Interviewer: What is the target?

Designer: A four-helix bundle protein from Chitinophagaceae bacterium JS81, possibly just one domain of it.

Interviewer: The target sequence is: MNDFSYKRMIVWQKSMQLTASLYPLINKLPSTENFNLCSQLRRATISVSSNIAEGSARKSGAERARFYTIARSSAIEIDSQLESAVLLRFLKESECELVNGLIMEIFKILSKLIIS

The starting design, a 70-residue minibinder, is: DEKKEKAEKLADEFEKERKKKLEAKLKALAEELGYEYDPNGEAGELIGKFKEKREKFIKEAKEAILEAAE

Modelled complex:
């Protein structure tokens, strides 16, 4: 594994914690959701960490903000899709507590990076 | 306070965008549950509860954007 500087970013580390916490929840969803909620959640989860890493490699502040905005939007998509899963009774609200906290932390850090 | 003014503009744009996306999501959820979404309040208990929670989230997230300038 290469030792790129983005791996030392707290927000990237939290995005990897989000991945590790989220995939077990996705695996609880019924197989009828494999091409719906499951695929949407997996794509959005990968998008969060990927866009943080990509943004960190950009020299322009405007370019970094663009990638961080995409990552932040993907975190919101995860939150919305988890709310849908709870609504449809695929998950309990209590099962999402850790992931919900990580999403808000990531959102706040990315918001500071976008404005800076 | 260039940073604060930027945060206010971004917060307003964020809120507008998320409210539009919420409307589309509510319509999609209503269709999945078997009825037509009515923005004037007959979406049923489940869609209404989802809308309330997402509106609360949008407000909280908007506040976090504003706090980013502090």
């Amino acid at each position: 594994m290469n030792d790129f500087s983005y791996k030392r970013m707290i927000v990237w580390q939290k995005s990897m914690q989000l991945t590790a916490s989220l995939y077990p929840l996705i695996n609880k969803l019924p197989s009828t959701e494999n091409f719906n909620l499951c695929s949407q959640l997996r794509r959005a989860t990968i998008s969060v960490s990927s866009n943080i890493a990509e943004g960190s490699a950009r020299k322009s502040g405007a370019e970094r903000a663009r990638f961080y905005t995409i990552a932040r939007s993907s975190a919101i998509e995860i939150d919305s899709q988890l709310e849908s899963a709870v609504l449809l009774r695929f998950l309990k609200e209590s099962e999402c507590e850790l992931v919900n906290g990580l999403i808000m932390e990531i959102f706040k850090i990315l918001s500071k990076l976008i404005i800076s | 306070d260039e940073k604060k003014e930027k945060a206010e503009k971004l917060a307003d744009e964020f809120e507008k965008e998320r409210k539009k996306k919420l409307e589309a999501k509510l319509k999609a959820l209503a269709e999945e549950l078997g009825y037509e979404y009515d923005p004037n309040g007959e979406a049923g208990e489940l869609i209404g509860k989802f809308k309330e929670k997402r509106e609360k989230f949008i407000k909280e997230a908007k506040e976090a954007i504003l706090e980013a300038a502090e």

Where does it sit?

Designer: Its two helices lie mainly along the target's Arg72 to Leu88 and Phe107 to Ile115, a mixed hydrophobic and polar surface. All structures and outcomes here are computed, and no measurement confirms them.

Interviewer: Round one mutates the binder with K6M and F50H. Lys6 hydrogen-bonds to the target's Ile115 backbone, and Phe50 rests against its Glu83, Ser84 and Leu87. What is the predicted net effect?

Designer: A large loss. Met6 only grazes target Ile114, and His50 loses Ser84. Binder Phe14 also leaves Ile76, and Arg54 stops packing against Asp79, suggesting a wider loosening.

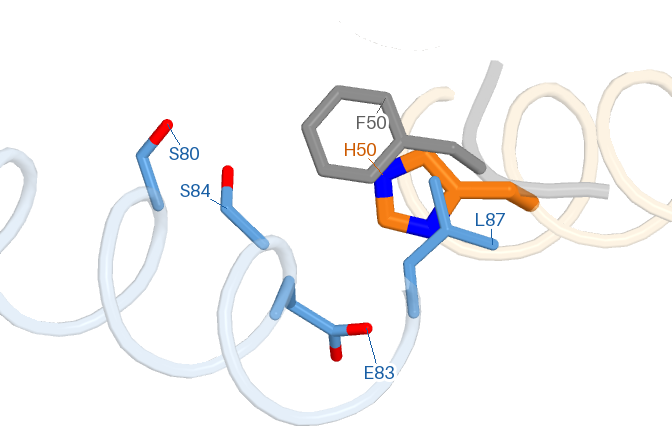
F50H near target Glu83, Ser84 and Leu87, with the old side chain gray, the new one orange and target residues blue. Each close-up shows one of several predicted models, with close polar atoms joined by dashes; the description keeps to bonds found in a majority of the models.

Interviewer: Next, R54H and A69N. Arg54 lies against target Ser80 and forms salt bridges with Asp79 and Glu83; Ala69 brushes Ile115. True or false: predicted binding changes very little.

Designer: False; it deteriorates sharply, with no reliable placement of the binder. Shorter and mostly neutral, histidine probably cannot replace arginine between those acids.

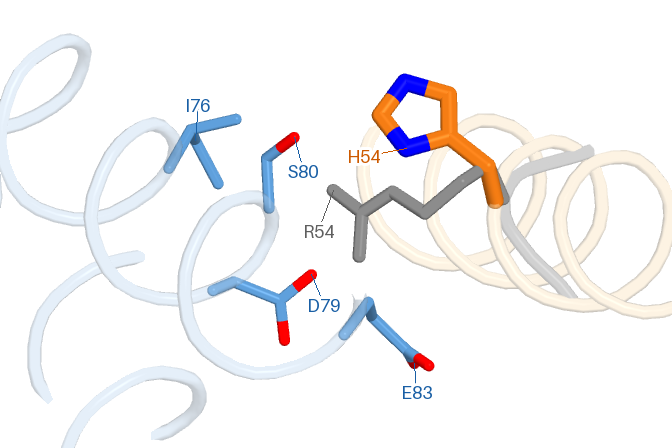
R54H near target Asp79, Ser80 and Glu83.

Interviewer: F14W and L29M alter helix 1, where Phe14 contacts target Ile76 and Phe107, and Leu29 meets Leu87. Where is this variant predicted to stand?

Designer: Far behind the running best, its position uncertain. Both side chains stay hydrophobic, so shape may matter.

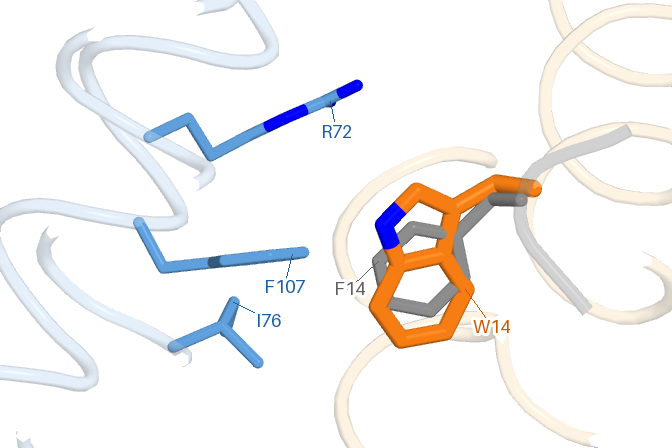
F14W near target Arg72, Ile76 and Phe107.

Interviewer: Now F57Y and A68R, in helix 2. Phe57 touches target Ile76 and Asp79; Ala68 sits against Ser111 and Lys112. Is predicted binding up, down or flat?

Designer: Far down, without a dependable arrangement. Arginine might crowd a close approach and repel Lys112, though either mutation could be responsible.

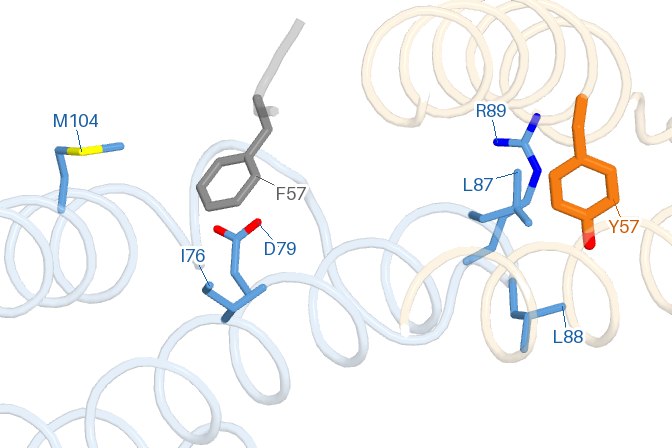
F57Y laid onto the earlier design's pose, with target Ile76, Asp79 and Met104.

Interviewer: Take K25Q and I65D. Lys25 hydrogen-bonds to target Gln81 and Ser84, while Ile65 leans on Arg72 and Phe107. What net effect is expected?

Designer: A heavy loss, and no trustworthy complex. Burying aspartate against an aromatic ring could be costly, and glutamine lacks lysine's reach.

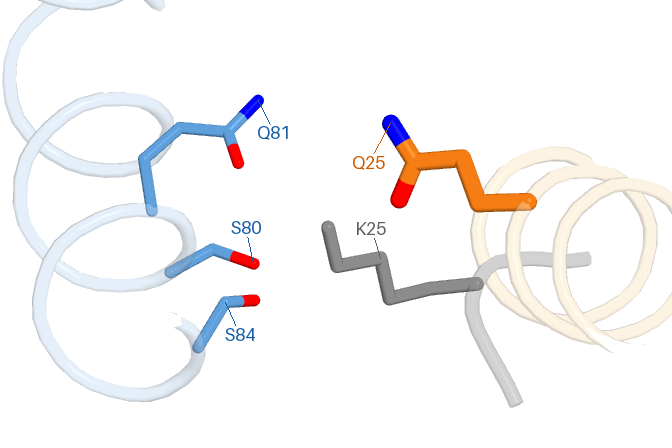
K25Q laid onto the earlier design's pose, with target Ser80, Gln81 and Ser84.

Interviewer: F50G and A68Q change the residues facing target Glu83, Ser84 and Leu87, and Ser111 and Lys112, respectively. True or false: modelled binding hardly moves.

Designer: False; it falls steeply, and the docking is unclear. Glycine removes the ring and tends to destabilize helices, while glutamine may need more room than alanine.

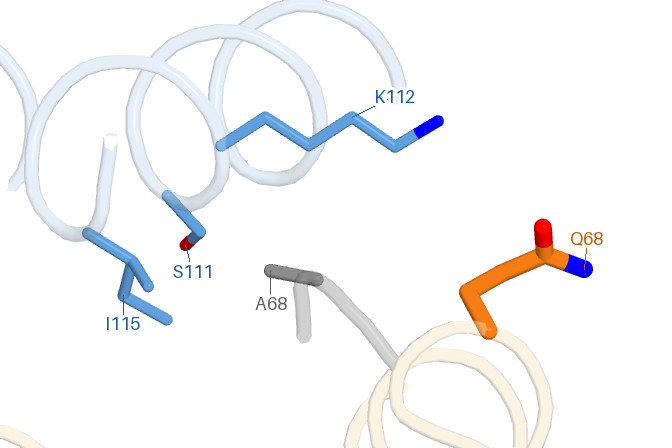
A68Q laid onto the earlier design's pose, with target Ser111, Lys112 and Ile115.

Interviewer: Consider L46W and A61G. Leu46 touches target Leu87, and Ala61 touches Phe107. Where do the predictions put this pair?

Designer: Far behind, with no settled placement. Tryptophan may fit poorly, or glycine may weaken helix 2.

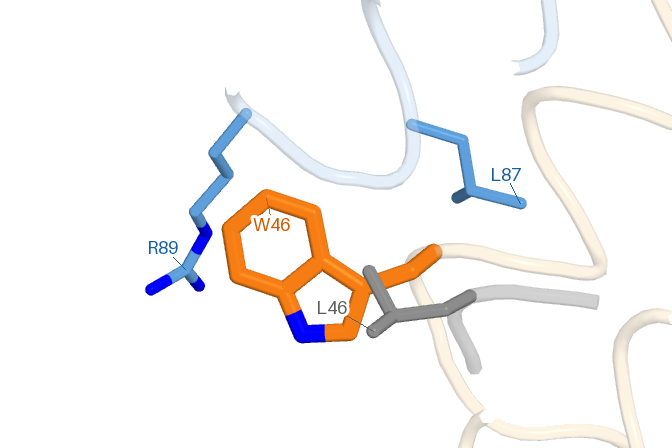
L46W near target Leu87 and Arg89.

Interviewer: A61R and A64E replace alanines that both face target Phe107. Up, down or flat in the predictions?

Designer: Sharply down, with no convincing complex. Charged groups probably suit that hydrophobic ring poorly.

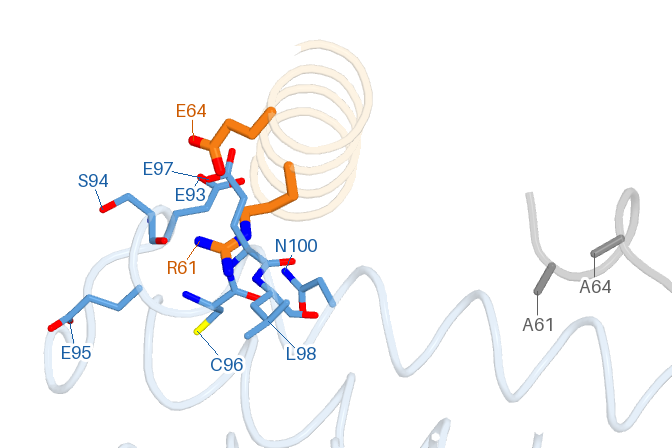
A61R and A64E laid onto the earlier design's pose, with target Glu93 to Leu98 and Asn100.

Interviewer: Then K25Y and A69I. Lys25 bonds to target Gln81 and Ser84, and Ala69 just reaches Ile115. What is the computed net effect?

Designer: A large loss, leaving the binder's position in doubt. A rigid ring may be unable to reproduce lysine's hydrogen bonds.

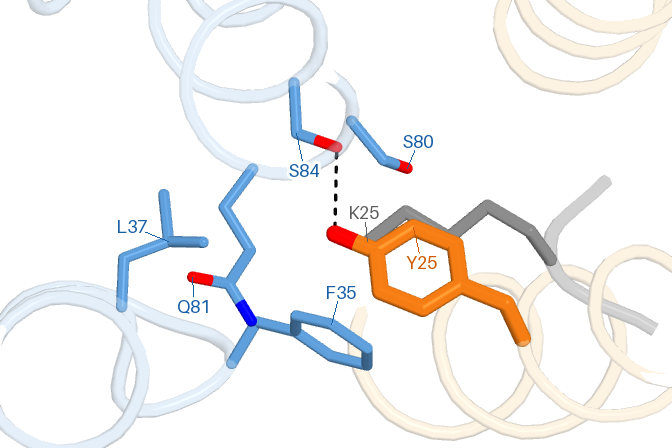
K25Y near target Ser80, Gln81 and Ser84.

Interviewer: What about L29W and A68S? Leu29 adjoins target Leu87, and Ala68 adjoins Ser111 and Lys112. True or false: little change is predicted.

Designer: False; it is much worse, with no reliable fit. Tryptophan's bulk or serine's polarity could be the cause. Every Ala68 replacement so far has fared badly, but always alongside another mutation.

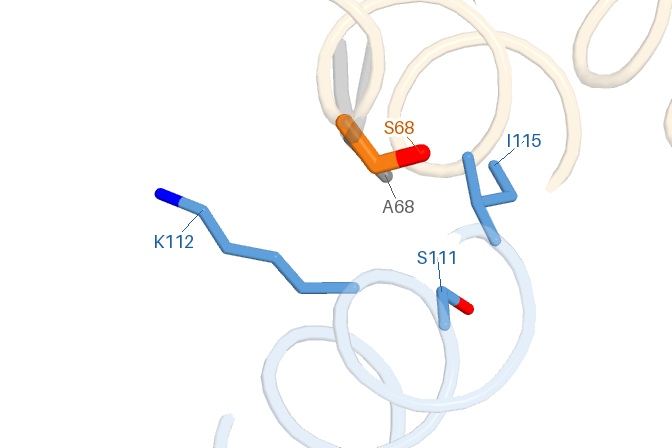
A68S laid onto the earlier design's pose, with target Ser111, Lys112 and Ile115.

Interviewer: Next come K6Q and E32F. Lys6 bonds to the target's Ile115 backbone, and Glu32 sits near its like-charged Glu33. Where does predicted binding stand?

Designer: Behind the running best. Phe32 removes the like charge and meets target Leu88, but Gln6 only skims Ile114 and Ile115. The lost hydrogen bond may outweigh any gain.

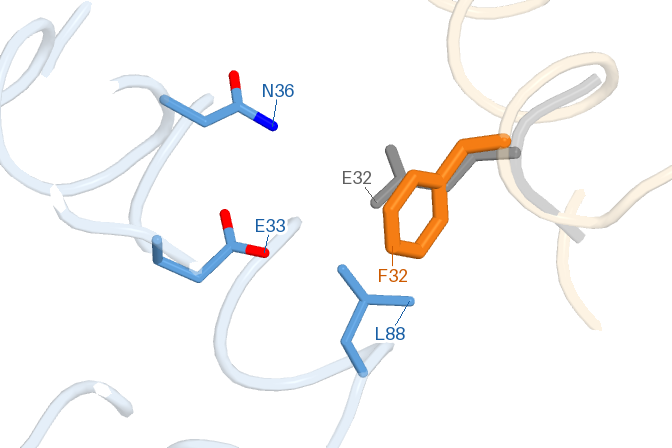
E32F near target Glu33, Asn36 and Leu88.

Interviewer: Now L10M and E32Y. Leu10 lightly touches target Ile114 and Ile115, and Glu32 neighbors Glu33. Is the prediction up, down or flat?

Designer: Up, so both mutations enter the running best. Met10 settles against those isoleucines, while Tyr32 contacts target Leu88 and hydrogen-bonds to Glu33. Closer packing and a bond replacing repulsion plausibly help, though neither mutation is isolated.

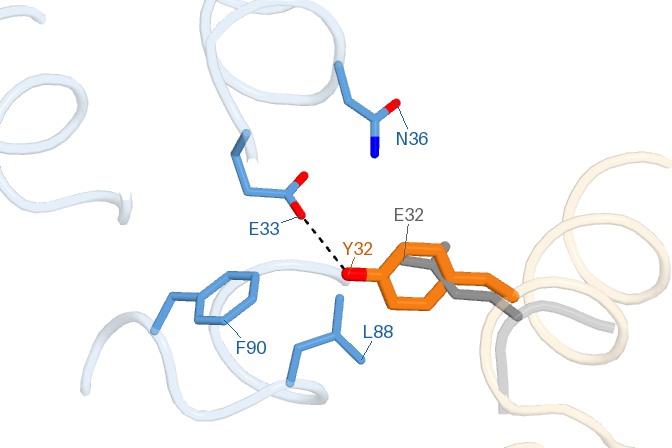
E32Y near target Glu33, Asn36, Leu88 and Phe90.

Interviewer: On that design, R18A and K53F. Arg18 lies against target Ile76; Lys53 lies along Glu83 and forms salt bridges with it and Glu93. What net effect is predicted?

Designer: A loss. Ala18 makes no steady contact, Phe53 touches Glu83 without pairing charges, and binder Leu29 leaves Leu87. The acidic patch seems to prefer a positive partner.

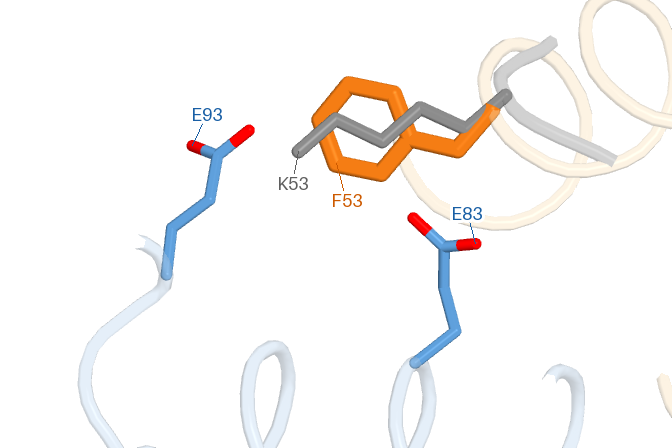
K53F near target Glu83 and Glu93.

Interviewer: Take K25R and L46F. Lys25 bonds to target Gln81 and Ser84, and Leu46 meets Leu87. True or false: expected binding stays about level.

Designer: False; it deteriorates. Phe46 keeps Leu87, but Arg25 merely brushes target Gln40, Ser80, Gln81 and Ser84, and binder Arg54 loses its Glu83 salt bridge. Positive charge alone appears insufficient at position 25.

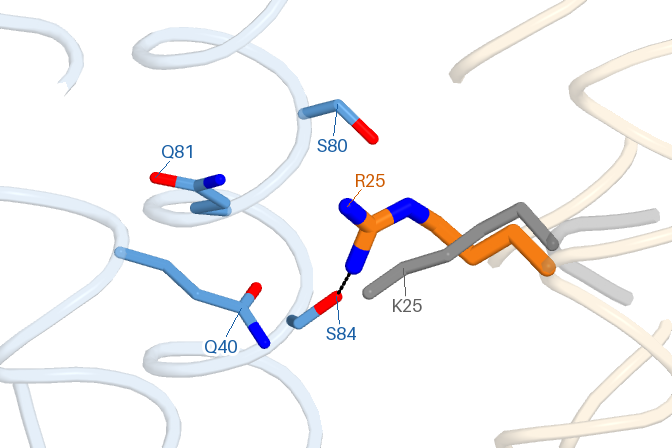
K25R near target Gln40, Ser80, Gln81 and Ser84.

Interviewer: Consider F57M and A61Y. Phe57 now contacts target Ile76, Asp79 and Met104, and Ala61 touches Phe107. Where is this variant predicted to stand?

Designer: Ahead, and both mutations are kept. Met57 only grazes Asp79 and Met104, while Tyr61 spans Ile76, Met104 and Phe107 and hydrogen-bonds to Asp79. Flexible methionine may make room for a ring one helical turn away, which offers packing that glycine and arginine presumably could not.

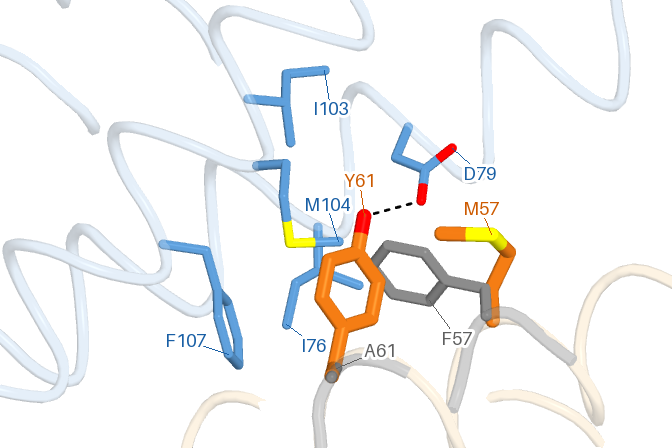
A61Y and F57M near target Ile76, Asp79, Met104 and Phe107.

Interviewer: Then E17P and F50S. Glu17 brushes target Ser73, and Phe50 covers Glu83, Ser84 and Leu87. Is computed binding up, down or flat?

Designer: Far down, with no credible placement. Proline probably disrupts helix 1, and serine cannot cover what the ring did.

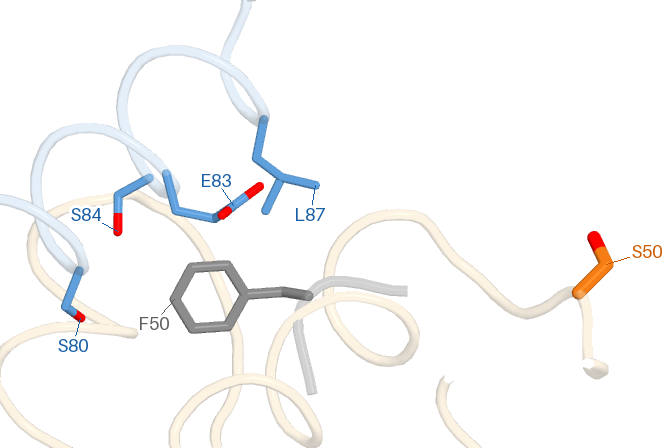
F50S laid onto the earlier design's pose, with target Ser80, Glu83, Ser84 and Leu87.

Interviewer: Which design is best overall?

Designer: The one carrying L10M, E32Y, F57M and A61Y, predicted to bind far better than the start, with a confidently modelled interface.

Its sequence is: DEKKEKAEKMADEFEKERKKKLEAKLKALAEYLGYEYDPNGEAGELIGKFKEKREKMIKEYKEAILEAAE

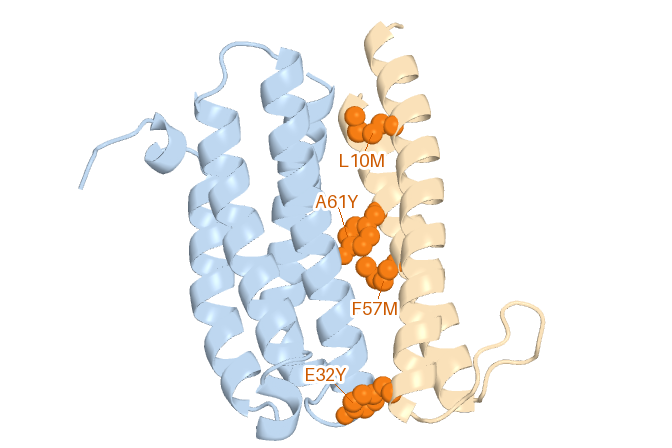
The final complex, with the target pale blue, the binder pale orange and side chains differing from the start as orange spheres.

Interviewer: What does this target want from a binder?

Designer: Mutations came in pairs, so individual preferences are inferences. The predictions favor hydrophobic cover: binder Phe14, Tyr61 and Ile65 around target Phe107, Leu46 and Phe50 against Leu87, and Met10 against Ile114 and Ile115. Tyrosine suits positions 32 and 61, where its ring packs and its hydroxyl can reach target Glu33 or Asp79.

They also favor binder Lys53 and Arg54 at the acidic patch around target Asp79 and Glu83, Lys6 and Lys25 as hydrogen-bond donors, Arg18 beside target Ser73 and Ile76, and alanine at 64 and 68. Avoid charges against Phe107, losing the Phe50 ring, tryptophan at binder positions 14, 29 or 46, and glycine or proline within the helices.